Researcher: The target is a DUF3368 domain-containing protein from unclassified Betaproteobacteria.

Target sequence: MAREVVLADASPLIALARVGGLPWLRKLYKSISITEEVRGEATRARELPGAAAIAAAIKQGWIRVLRQEWSEPPLPLLDTGEASSLRAAIALGPGTLVLLDDLQARREAQRLGIAMTGTAGIIVEARRAGLIPAAGPVFARLAEEGFHLGDDLLQAILAELGEK

Starting minibinder sequence: MAKFNGKYEAVSDEEKKELKEEYGIEVTADDDGEIVLDASEELEEFIEDFIDDFEQVFGFGSPNLSEEEKIELTNRFFSLLRYALKRRKQ

A model of the two together, with the target as the first chain:
Amino acid sequence: MAREVVLADASPLIALARVGGLPWLRKLYKSISITEEVRGEATRARELPGAAAIAAAIKQGWIRVLRQEWSEPPLPLLDTGEASSLRAAIALGPGTLVLLDDLQARREAQRLGIAMTGTAGIIVEARRAGLIPAAGPVFARLAEEGFHLGDDLLQAILAELGEK
Amino acid sequence: MAKFNGKYEAVSDEEKKELKEEYGIEVTADDDGEIVLDASEELEEFIEDFIDDFEQVFGFGSPNLSEEEKIELTNRFFSLLRYALKRRKQ
């Protein structure tokens, strides 16, 4: 389904940047948007390779930083970046997709009727679009960096993709 | 009991029979039309975790899911679940 706006929380943006995956986001969505809160989180540690790639993408203009800020609804269980992203998604309307990895943030998005995907979903979509030759090695790289998708689903997905 | 927001009518009688006979998983629908998977306590925990992971990859909270999108997600969910169950049984 084509989406009018794609928002990203910091966590999936950083994870994808660290595995060289920002070009996949660009190819899949042309541009994405982030809140100022997410920009601050994602670029704070400029010395890390992921942060530099995100900063470059912002400078290039295909990651857009939203000028508008929203304070509603209250989302007390979520961190600042997650809350700002969901508030933006509500304000921008039902054609908005949000990249979220945190389980609590994803549950809040579901409760609010906000369409979402995450780092794992982007990797699967990149593989299906032919942007990467195999998803398995990317998932292995992310696991080394602390990202976890349940092994049972992961193996089922890899088998579905023909990667075993 | 584990619940999955899919299209119950997309699950074939053959698949429901196989899940029950091979794995002891009863597939029904609740009053809201959501798919209910009942099994032993240990297997239900596995299914609940699998559903959470599936939603991490493929889930969306949009109230605008078309019937076709629900059918596709349902078929994909059960295809992946059956693979995982077969692997677990080994």

All structures and outcomes here are computed, not measured.

The first step edits the binder with D52→W in helix 2 and E69→L in helix 3. What happens?

Modeller: It underperforms the starting design by a wide margin in silico. Binder D52 had a salt bridge with target R107, while E69 only grazed target M1. The variant cannot be placed reliably, so its contacts are unknown. Losing the charge pair is a plausible cause, and the starting design remains the reference.

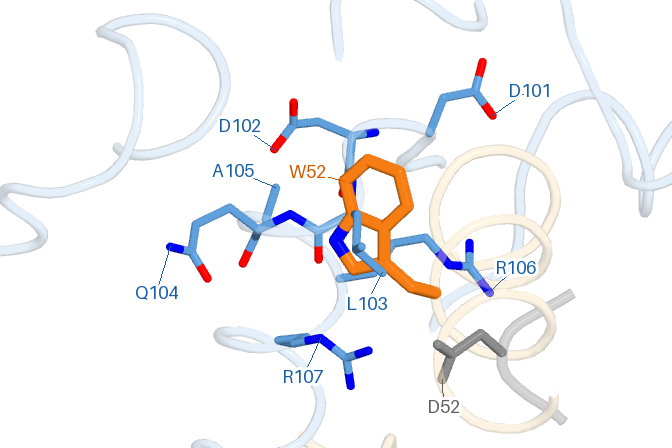
D52→W, overlaid on the earlier pose near target L103, R106 and R107, with the old side chain gray, the new orange and target residues blue. These views use one predicted model apiece and draw its polar contacts as dashes; some don't hold up in repeat predictions, and the text doesn't count them.

Researcher: What about G59→I in the loop after helix 2, with R76→K in helix 3?

Modeller: This outperforms the reference in silico. Glycine hardly reached the target, whereas I59 rests against target L97, probably a useful hydrophobic contact. K76 keeps the salt bridge to target E160 and lies closer against it, though it still sits near the like-charged R128. Binder V57 and F60 gain backbone hydrogen bonds to target T117 and M116. Neither edit can take sole credit, and both enter the new reference.

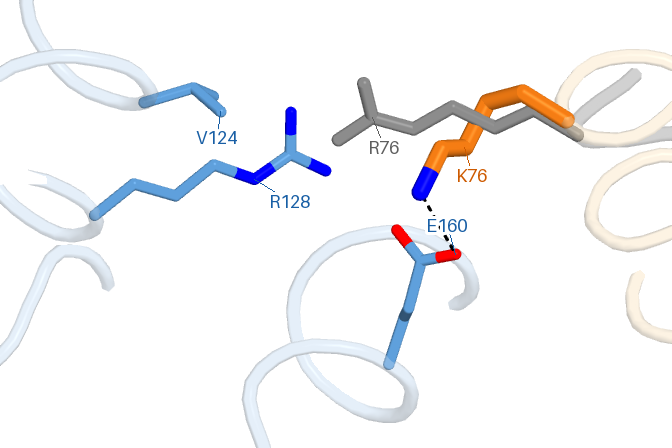
R76→K with target V124, R128 and E160.

Researcher: And S62→N in the loop, with Y83→M in helix 3?

Modeller: In silico, it underperforms badly. Binder 62 makes only glancing contact either way. Y83 lay against target A156 and A159, which methionine merely brushes. Those small alanines may need a broad ring to cover them. The binder's I59 also loses target L97.

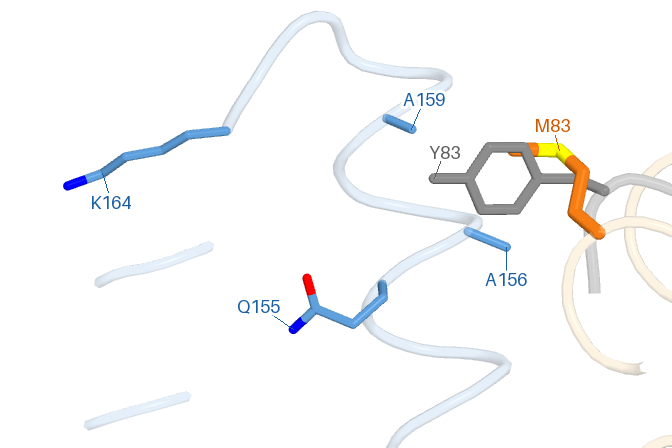
Y83→M with target Q155, A156 and A159.

Researcher: Suppose the loop takes N64→E, alongside Y83→D?

Modeller: That heavily underperforms in silico. Binder N64 touched target P94 and Y83 covered the alanines, but neither replacement keeps a lasting contact. A short, charged aspartate seems poorly suited to that nonpolar patch.

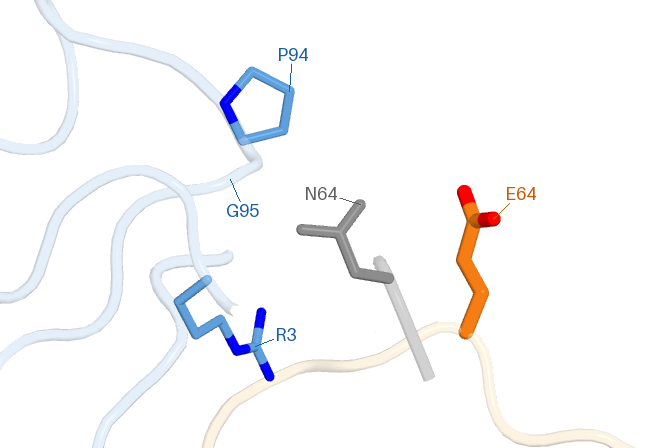
N64→E with target R3, P94 and G95.

Researcher: How does F50→L in helix 2 fare with S62→E?

Modeller: It underperforms the reference greatly in silico. Binder F50 spanned target D152 and L153, and leucine reaches only L153. E62 gains a salt bridge to target R3, but the binder shifts, and its V57 loses target T117 and L149. A new charge pair need not improve the whole interface.

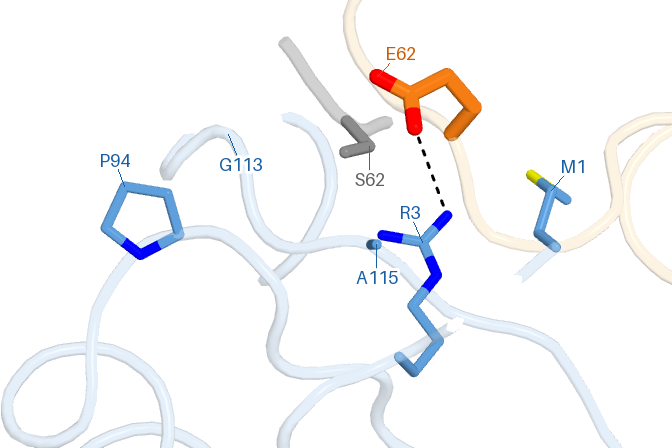
S62→E with target R3, G113 and A115.

Researcher: Next is E55→S in helix 2, with F60→M in the loop.

Modeller: The pair outperforms the reference in silico. E55 only skimmed target Q110, while the shorter S55 hydrogen-bonds to target R106. M60 trades phenylalanine's contact with Q110 for one with target M116, keeping its backbone hydrogen bond there. Binder Q56 gains backbone bonds to target T117 and G121, suggesting that this stretch settles more snugly. The reference now carries both edits.

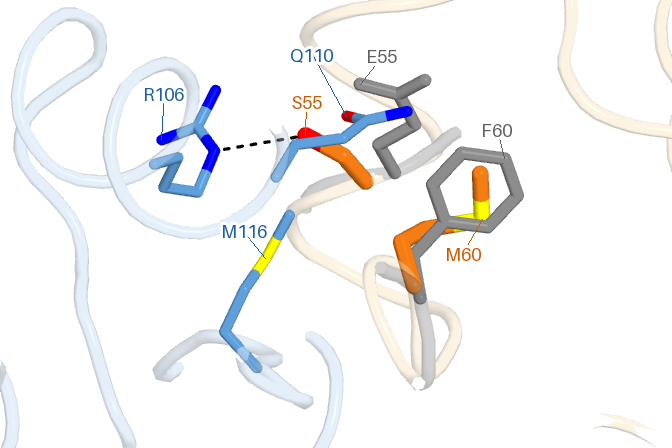
F60→M and E55→S with target R106, Q110 and M116.

Researcher: What do I59→Q and, in helix 3, L80→Q do?

Modeller: Together they underperform sharply in silico. Binder Q59 keeps target L97 but loses T117. L80 nestled against target L153, A156 and I157; glutamine gives up I157 and hydrogen-bonds to E160. Polar amides are probably poor substitutes on these largely hydrophobic surfaces.

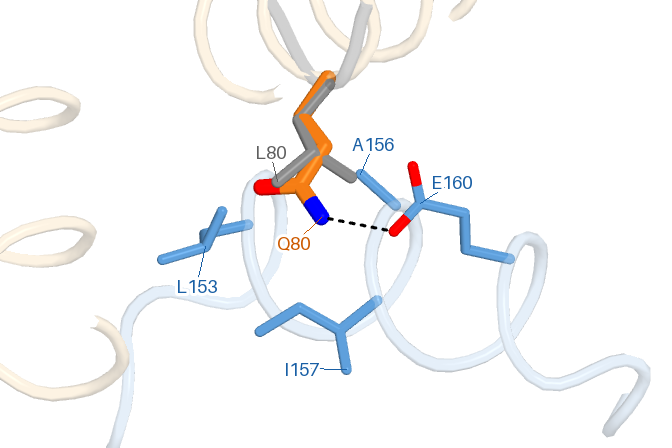
L80→Q with target L153, A156, I157 and E160.

Researcher: And S66→T in the loop, with S79→R in helix 3?

Modeller: It is about level in silico, so the reference stands. Binder 66 stays off the target. R79 forms a salt bridge to target E160 that serine could not. Binder K76 already pairs with E160, so another partner may add little.

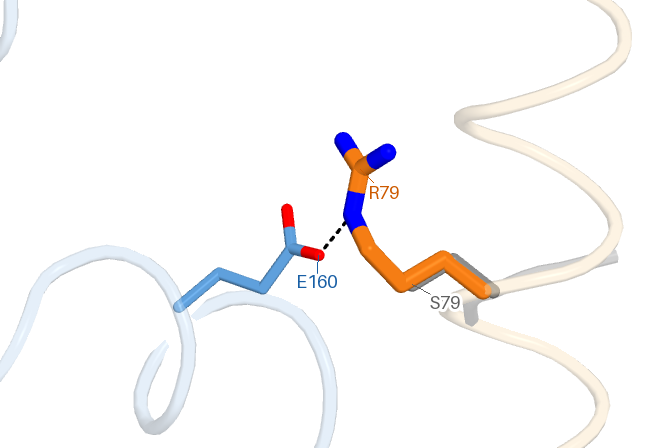
S79→R with target E160.

Researcher: What if S79→R comes with Q56→S in helix 2?

Modeller: Again, performance is essentially unchanged in silico, and neither edit is kept. Binder R79 bridges to target E160 as before. S56 retains target R106 and the backbone bond to G118, but loses L149 and the bonds to T117 and G121. The contacts don't explain why those losses cost so little.

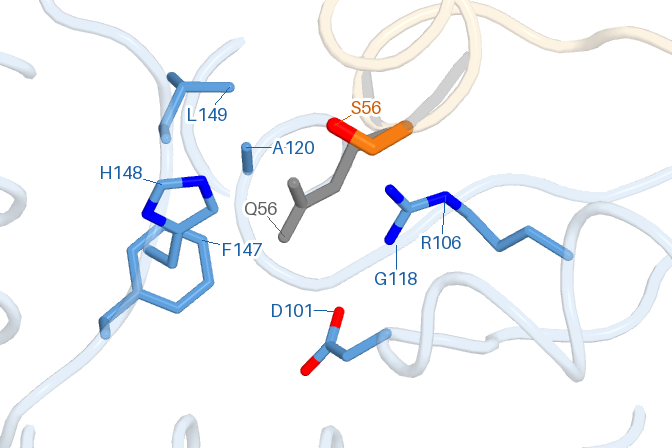
Q56→S with target R106, G118 and L149.

Researcher: How about D53→E in helix 2, with S62→D?

Modeller: This roughly matches the reference in silico and does not replace it. Binder E53 keeps target L149 and the hydrogen bond to G150's backbone, but loses L153. D62 stays against target A115 and adds a salt bridge to R3. Either both edits are mild or their effects cancel.

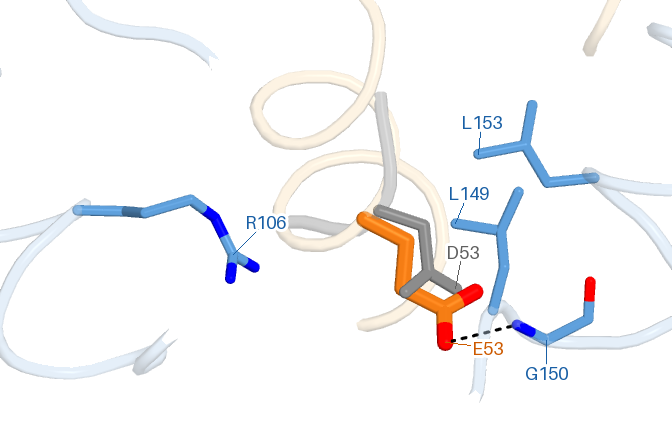
D53→E with target L149, G150 and L153.

Researcher: Now Y83→W and R87→I, both in helix 3?

Modeller: The design underperforms by a long way in silico. Binder W83 still covers target A156 and A159, and adds Q155. R87 had salt bridges to target D151 and D152 and leaned on Q155, which isoleucine scarcely reaches. Leaving those acids without arginine is the likelier problem, though tryptophan is not cleared.

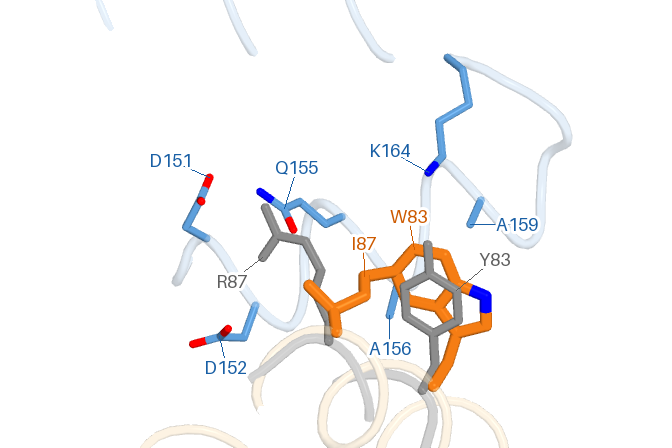
Y83→W and R87→I with target D151, D152, Q155, A156 and A159.

Researcher: What comes of V57→A in helix 2, with L80→Q?

Modeller: It underperforms severely in silico. Binder V57 fitted against target V124, L149 and I157, with a backbone bond to T117; alanine makes only faint contacts. Q80 again swaps target I157 for E160. Both edits probably weaken the same hydrophobic patch.

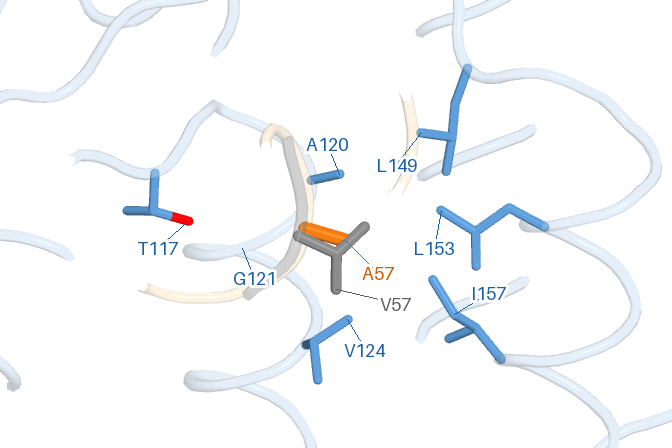
V57→A with target V124, L149 and I157.

Researcher: And D52→K, with R88→H in helix 3?

Modeller: This underperforms in silico. Binder D52 touched target L103, bonded through its backbone to R106 and paired with R107. Lysine only grazes R106, and those arginines probably repel it. R88's marginal contact with target D152 also disappears.

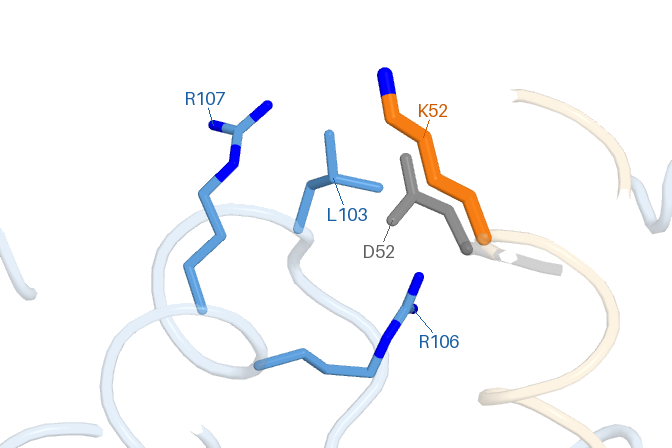
D52→K with target L103, R106 and R107.

Researcher: What about F50→L with M60→L?

Modeller: In silico, the pair underperforms by a large margin. Binder L60 keeps methionine's side-chain and backbone contacts with target M116. L50 again loses target D152, and binder L80 loses target I157. Suspicion falls on removing the ring at 50, although that edit never appears alone.

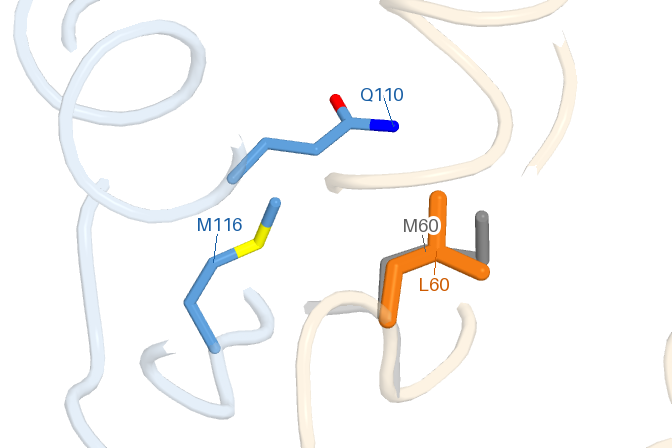
M60→L with target Q110 and M116.

Researcher: Then F46→N in helix 2, with R87→A?

Modeller: It underperforms drastically in silico. Binder F46 lay against target D152, and R87 paired with D151 and D152. No trustworthy pose emerges, so I can only infer that stripping both residues from this acidic site is costly.

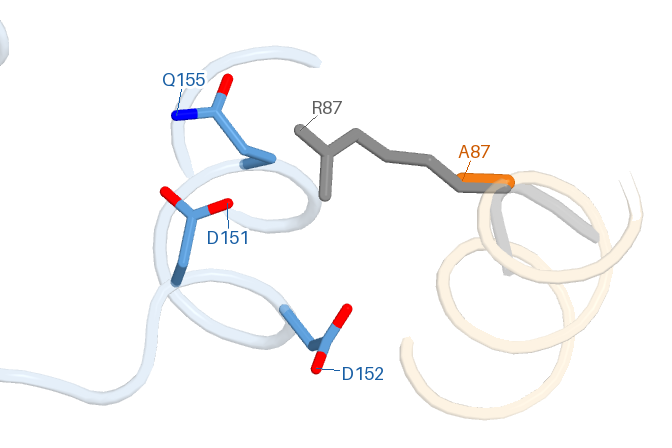
R87→A, overlaid on the earlier pose, with target D151, D152 and Q155.

Researcher: How do F50→H and M60→I fare?

Modeller: They greatly underperform in silico. Binder H50 hydrogen-bonds to target D152 but loses L153, so a smaller, polar ring seems insufficient. I60 still touches target M116 but loses the backbone bond, perhaps because branching near the backbone constrains the loop.

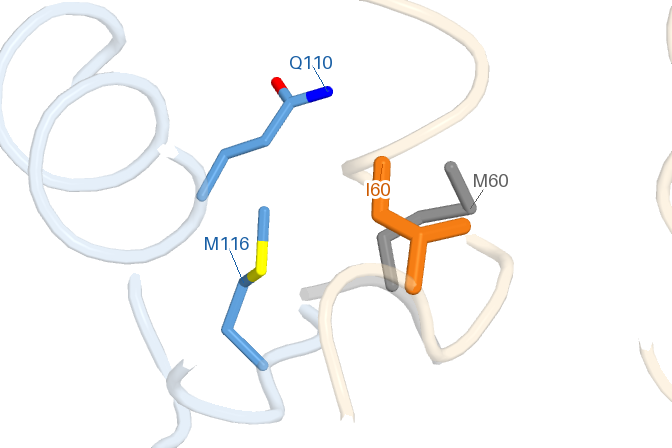
M60→I with target Q110 and M116.

Researcher: And Q56→R with R88→Y?

Modeller: That underperforms in silico. Binder R56 adds target F147 and a hydrogen bond to H148's backbone, but loses the bond to T117. Y88 leaves the target untouched, and binder I59 also loses T117. Arginine beside target R106 may be unfavorable, though the contacts don't settle it.

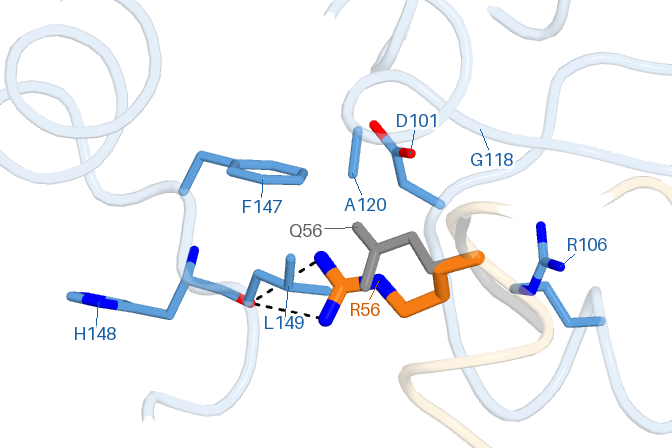
Q56→R with target R106, F147, H148 and L149.

Researcher: Which design is best overall?

Modeller: The reference carrying E55→S, G59→I, F60→M and R76→K. It far outperforms the start in silico, and its interface is confidently predicted.

Final sequence: MAKFNGKYEAVSDEEKKELKEEYGIEVTADDDGEIVLDASEELEEFIEDFIDDFSQVFIMGSPNLSEEEKIELTNKFFSLLRYALKRRKQ

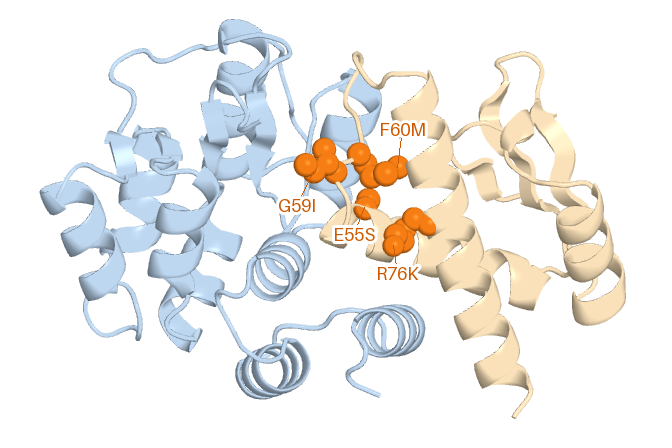
The final complex, with the target pale blue, the binder pale orange and the changed side chains as orange spheres.

Researcher: What does this target want from a binder?

Modeller: The edits came in pairs, so single positions are judged by inference. The predictions favor hydrophobic cover over the target surface around L149, L153 and I157, from binder F50, V57 and L80, with Y83's ring over target A156 and A159. They favor complementary charges: binder D52 for target R107, K76 for E160, and R87 for D151 and D152, with F46 alongside. They also favor small, polar S55 by target R106, and a binder loop that sets hydrophobic I59 against target L97 while M60 and G61 bond to the target's backbone.

They disfavor shrinking those hydrophobic side chains or making them polar, and removing the charges at binder 52 or 87. Extra salt bridges to target R3 or E160 bring no predicted gain in the combinations tried.